Interviewer: The target is a bacterial EVE domain-containing protein: MAYWLVKSEPSAWSWQQQVAKGAKGEAWTGVRNFTARQNLVAMKKGDQAFFYHSNEGKEIVGIAEIIREAYPDPTDKTGRFVCVDIKADKPLKTPVTIAAVKADKRLADMALVKYSRLSVQPVTPAEWKMVCKMGGL

The starting nanobody, numbered sequentially along its chain, is: QLQLVESGGGLVQAGGSLRLSCTASGSIDNMGWFRQGPGKEREFVAYIDLEVGITYYADSVKGRFTISRDNAKNTLYLQMNSLKSEDTAVYYCAAFRDGHLPGKDVWGKGTRVTVSS

Predicted structure:
Amino acid sequence: MAYWLVKSEPSAWSWQQQVAKGAKGEAWTGVRNFTARQNLVAMKKGDQAFFYHSNEGKEIVGIAEIIREAYPDPTDKTGRFVCVDIKADKPLKTPVTIAAVKADKRLADMALVKYSRLSVQPVTPAEWKMVCKMGGL
Amino acid sequence: QLQLVESGGGLVQAGGSLRLSCTASGSIDNMGWFRQGPGKEREFVAYIDLEVGITYYADSVKGRFTISRDNAKNTLYLQMNSLKSEDTAVYYCAAFRDGHLPGKDVWGKGTRVTVSS
Repeated sequence: MAYWLVKSEPSAWSWQQQVAKGAKGEAWTGVRNFTARQNLVAMKKGDQAFFYHSNEGKEIVGIAEIIREAYPDPTDKTGRFVCVDIKADKPLKTPVTIAAVKADKRLADMALVKYSRLSVQPVTPAEWKMVCKMGGL
Repeated sequence: QLQLVESGGGLVQAGGSLRLSCTASGSIDNMGWFRQGPGKEREFVAYIDLEVGITYYADSVKGRFTISRDNAKNTLYLQMNSLKSEDTAVYYCAAFRDGHLPGKDVWGKGTRVTVSS
């Protein structure tokens, strides 16, 4: 079981919209960073991801599940990028802000703290547990 | 609005070298070079992720081309050595917005490289 974080601008694709897709989920298209691409390639069906609202939200709001492993991104004209499919699993009881994450020295090495523009990131099991507890899970 | 301007293209003999430049009007981390040869589709050449600090190359250029960035000048470079006739193409600088649902990728207008035998 691996843990991840995916970023989405809520004005483009919100947690509420992700929940509305239900079990069919959403093809996670639009990833254009090669490092984020390699993270998508490493994902396995059943892996879990924090759903992070970027820009206006700046907070982790829920947990999603990978339901389809990496395949060519149909929106990509270059042939280099991939997508996965994700579905919403459950919301956090309390959203965890980037400010709260940055304030916790135990999370100082978390990719969310280190890489502000990386849209798909790994999360260690220890980081996952801490953030879930902060989110009331 | 982000703009990308390429320069440095021209005519060069096979085995020669050129350095392409791409000046960005703003700060971006996800940049690369693509090219389109006569009668061909646009293809990947090189990519750099400045935040993570890694580079990627197409197999056809690995060992001959080097991508780099001067952060102070907001300028991306492509050093092309040991040029071959198959490297003849219009070279495009591209910047990518990373995230779910397509953002607008930004492309330069291109700079032409012709490698003569």

Designer: Every structure and effect here is a computed prediction, not a measurement.

Interviewer: What happens with N30→R in the binder's CDR1 loop and L101→T in CDR3?

Designer: The candidate ranks lower, so the start remains the baseline. N30 hydrogen-bonds to target N33, while L101 rests on target W13 and pairs its backbone with that of target T29. The candidate cannot be placed reliably, so its contacts offer no explanation.

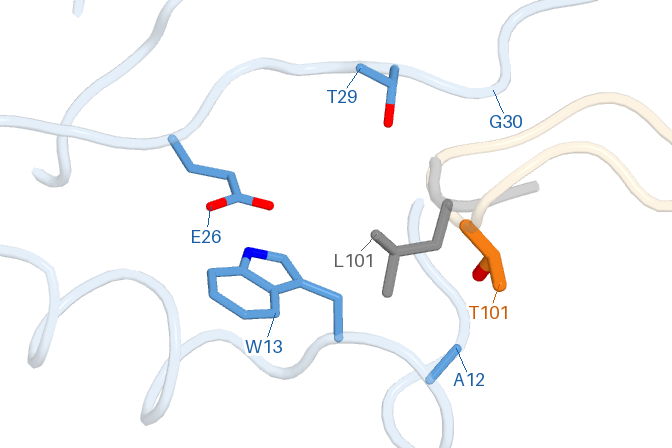
L101→T, with the old side chain gray, the new one orange, and target A12, W13 and T29 blue. Here and below, any dashes link polar atoms that lie close in one sampled model; the text follows the consensus of the predictions, so the two can differ.

Interviewer: What about V52→Y in CDR2, with G99→A in CDR3?

Designer: The modelled interface improves, making this the baseline. Y52 keeps valine's contact with target Y115, leaves target T35 and hydrogen-bonds to the backbone of target S116. Binder E51 loses its contacts with Y115 and that backbone. Position 99 only grazes the target either way, though neither substitution can be credited alone.

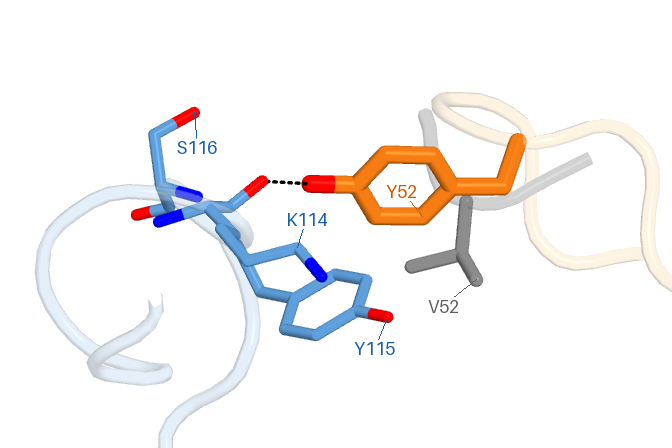
V52→Y near target K114, Y115 and S116, with the old binder laid onto the new pose.

Interviewer: And next door, E51→V?

Designer: It is predicted to bind far better and is carried forward. Valine gives up glutamate's hydrogen bond to target S116 but still lies against target R117, where binder Y52 now packs too. Arginine has a hydrocarbon stem as well as a charge, and this spot seems to favor nonpolar packing over an acid.

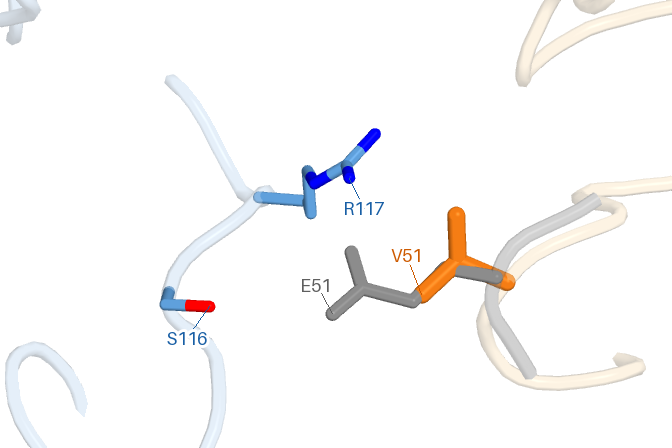
E51→V beside target S116 and R117.

Interviewer: How does H100→F in CDR3 fare?

Designer: It ranks far lower and is dropped. Phenylalanine still touches target W13 and W28, but loses histidine's hydrogen bonds to target E26 and the T29 backbone. An aromatic ring without polar nitrogens is apparently not enough.

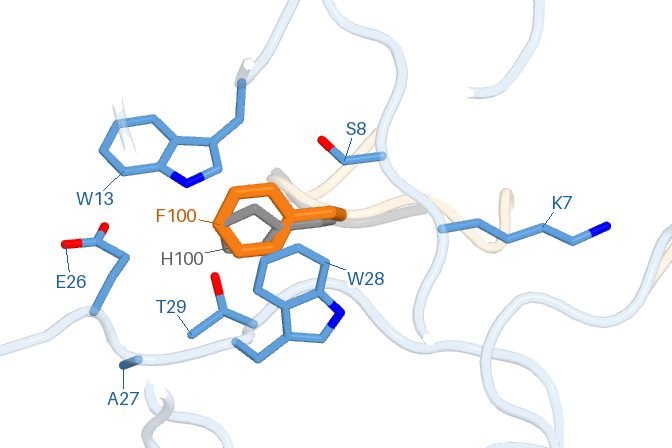
H100→F among target W13, E26, W28 and T29.

Interviewer: What if Y52→V comes with L101→S?

Designer: The pair is expected to reduce affinity, so the baseline stands. V52 touches target T35 in place of the Y115 to R117 stretch. S101 keeps the backbone bond to target T29 but loses the packing on target W13. Either smaller side chain could be responsible.

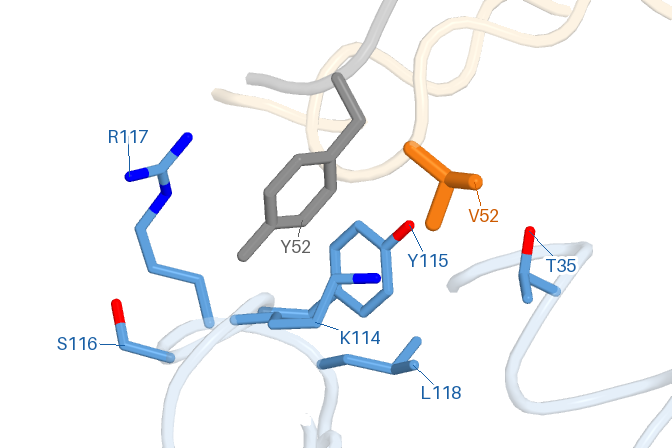
Y52→V with target T35, Y115, S116 and R117.

Interviewer: Just before CDR2, what does Y47→F do?

Designer: That candidate is predicted to bind worse, and tyrosine stays. Y47 lies against target N33 and F34, hydrogen-bonding to the former and to the backbone of the latter. Phenylalanine contacts target F34 and F81 but makes neither bond, which suggests the hydroxyl matters.

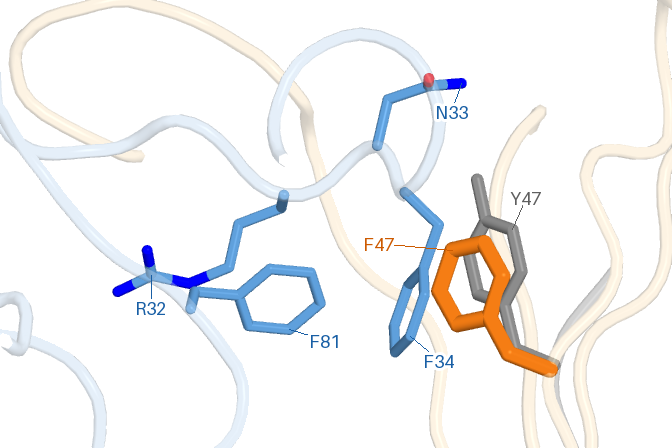
Y47→F beside target R32, N33, F34 and F81.

Interviewer: And V51→T?

Designer: The modelled interface deteriorates, so valine is kept. Threonine is similar in size, yet only brushes target R117, and binder Y52 also loses its packing there. Replacing a methyl with a hydroxyl probably disturbs a small nonpolar cluster.

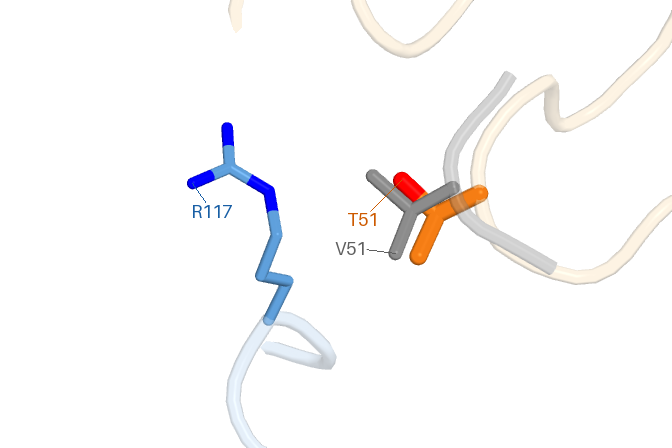
V51→T next to target R117.

Interviewer: How about N30→G together with R97→K in CDR3?

Designer: This ranks far lower and is set aside. Glycine loses asparagine's packing and hydrogen bond with target N33. Binder Y47 also loses its bonds to target N33 and F34, turning to the target R32 backbone. Both arginine and lysine at 97 only skim the target, so I suspect position 30, although it is not isolated here.

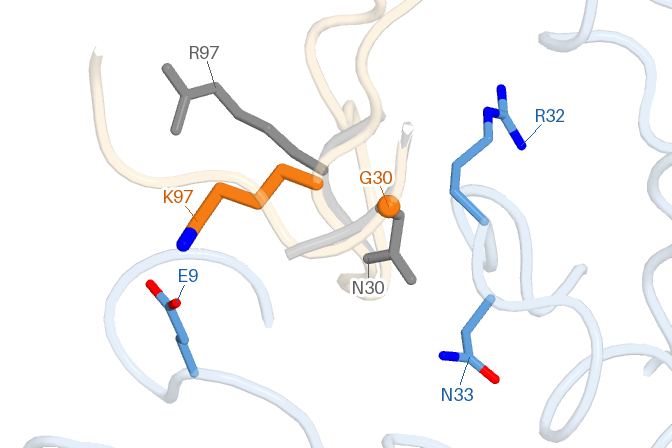
R97→K and N30→G with target E9, R32 and N33.

Interviewer: What comes of Y47→Q?

Designer: It is expected to reduce affinity sharply, leaving the baseline unchanged. Glutamine bonds to the backbone of target R32 but gives up tyrosine's contacts with target N33 and F34. Since phenylalanine costs less, the ring seems to contribute alongside the hydroxyl.

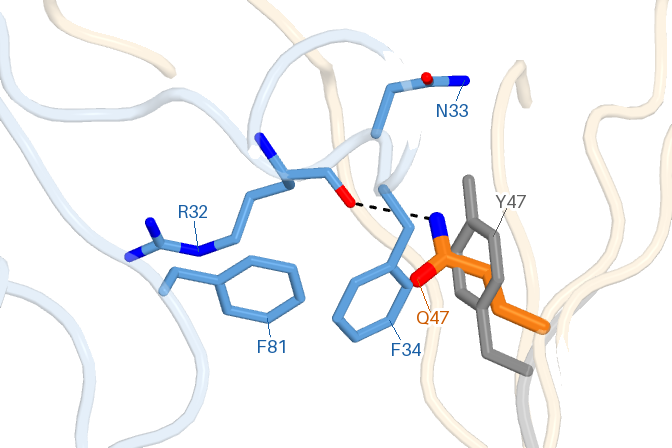
Y47→Q near target R32, N33, F34 and F81.

Interviewer: Take D98→E and D105→N, both in CDR3. What follows?

Designer: The candidate is predicted to bind far worse, so both aspartates stay. E98 keeps the bonds to target S119 and the R32 and N33 backbone, but its packing shifts from N33 toward V31. N105 trades a salt bridge with target R32 for hydrogen bonds to target R32 and D76. Binder H100 and L101 also lose contacts. Extra length at 98 may displace the loop, or the lost charge may matter more than relieving repulsion from D76.

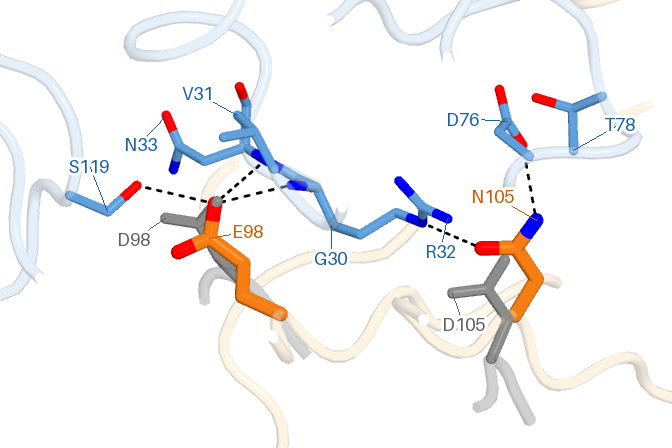
D98→E and D105→N among target V31, R32, N33, D76 and S119.

Interviewer: Where does Y52→D land?

Designer: It ranks far below the baseline and is discarded. Tyrosine lies along target Y115 and R117 and bonds to the target backbone at S116 and R117, whereas aspartate makes no lasting contact. A short acid seems unable to replace the ring's reach and surface, even near an arginine.

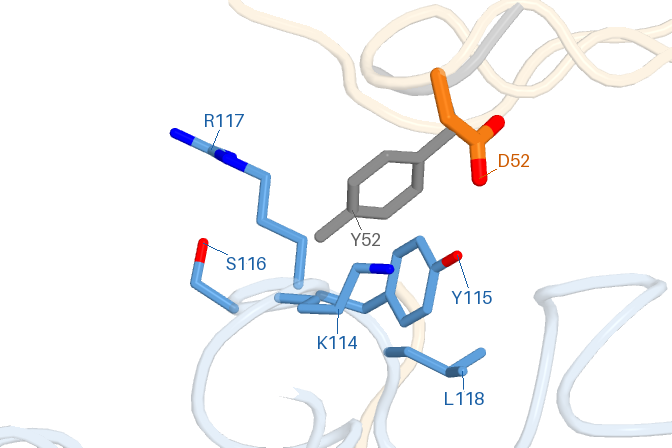
Y52→D beside target Y115, S116 and R117.

Interviewer: And Y52→L combined with H100→G?

Designer: The modelled interface deteriorates greatly, and neither is kept. Leucine touches target T35 and Y115 without tyrosine's hydrogen bonds. Glycine vacates histidine's site among target W13, E26 and W28, and neighboring binder L101 loses its hold on target W13 and T29. Both loops lose contacts, so the cost cannot be apportioned.

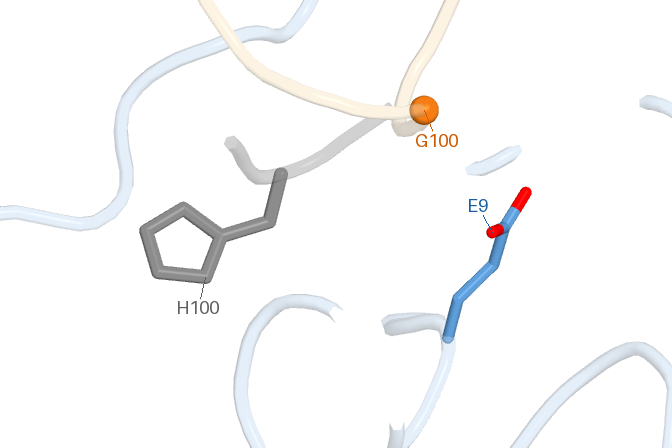
H100→G and target E9, with the old binder laid onto the new pose.

Interviewer: What does L101→P do?

Designer: It is expected to enhance affinity and joins the baseline. Proline, which has no backbone NH, gives up the bond to target T29, but keeps target W13 and adds A12. Binder H100 and P102 now settle against T29. The rigid ring may hold CDR3 in a shape that fits this surface.

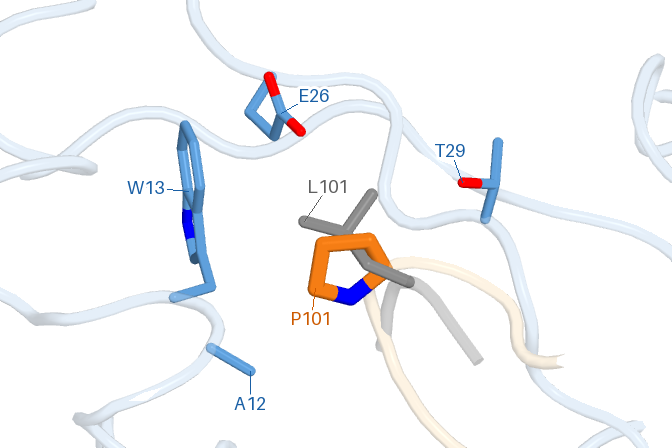
L101→P with target A12, W13, E26 and T29.

Interviewer: How does N30→D compare with that?

Designer: It is predicted to bind much worse, so asparagine remains. Aspartate still touches target N33 but no longer hydrogen-bonds to it, and neither does binder Y47. Asparagine's amide can donate a hydrogen bond where aspartate cannot, which may sustain this network.

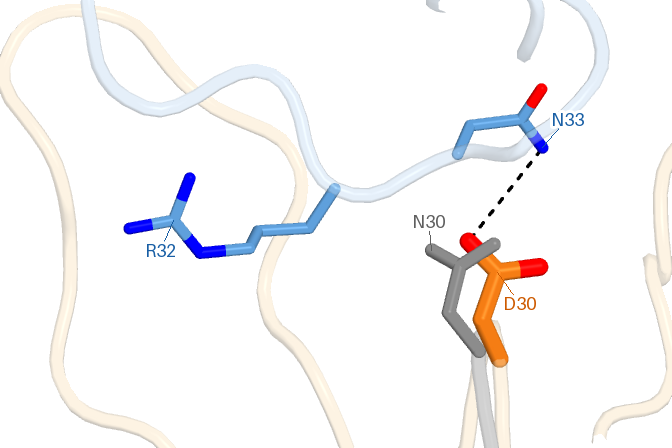
N30→D beside target R32 and N33.

Interviewer: What about H100→Q?

Designer: This candidate ranks much lower and is not retained. Glutamine touches target W28 and bonds to the target G30 backbone, but loses histidine's contacts with target W13, E26 and T29. Binder P101 also slips off W13. Together with the phenylalanine result, this suggests the site needs both a flat ring and hydrogen bonding.

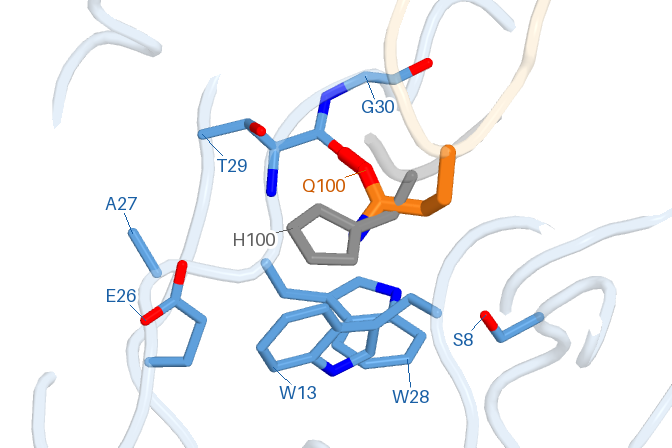
H100→Q among target W13, E26, W28, T29 and G30.

Interviewer: And D98→R?

Designer: It is expected to reduce affinity greatly, and the baseline holds. Aspartate nestles against target R32 and N33, bonding to their backbone and to target S119. The arginine candidate has no trustworthy pose, so a misfit of bulk or positive charge is only an inference.

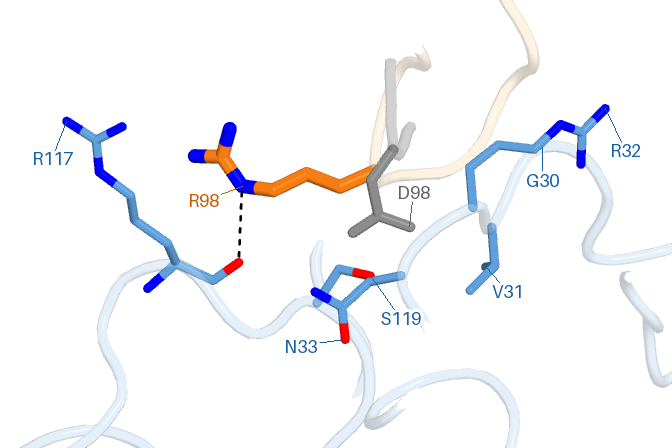
D98→R with target R32, N33, R117 and S119.

Interviewer: Which design ranks highest overall?

Designer: The one carrying E51→V, V52→Y, G99→A and L101→P, which has a confidently modelled interface and is predicted to bind far better than the start: QLQLVESGGGLVQAGGSLRLSCTASGSIDNMGWFRQGPGKEREFVAYIDLVYGITYYADSVKGRFTISRDNAKNTLYLQMNSLKSEDTAVYYCAAFRDAHPPGKDVWGKGTRVTVSS

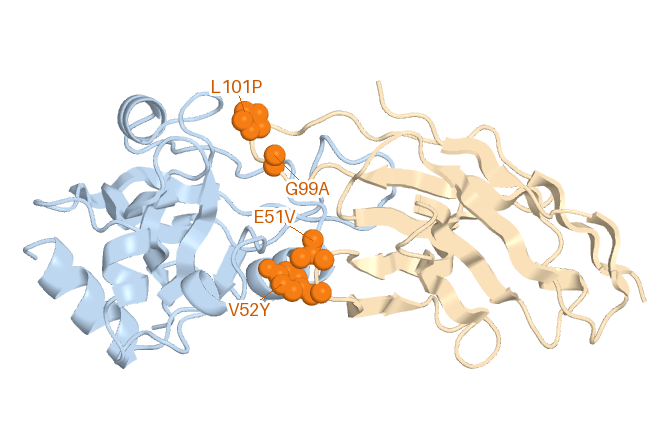
The whole final complex, with the target pale blue, the binder pale orange and side chains differing from the start as orange spheres.

Interviewer: So what does this target want from a binder?

Designer: The predictions favor a hydrogen-bond network around target R32, N33 and F34, supplied by an amide at binder position 30, tyrosine at 47 and a short acid at 98. Binder D105 adds a salt bridge, though its worth is not isolated. Against target Y115 to R117, they favor nonpolar valine at 51 and tyrosine at 52. Around target W13, E26 and T29, they favor histidine at 100 followed by proline.

They argue against acids at binder positions 30, 51 and 52, threonine at 51, arginine at 98, and substitutions at 47 or 100 that keep only the ring or only the polarity.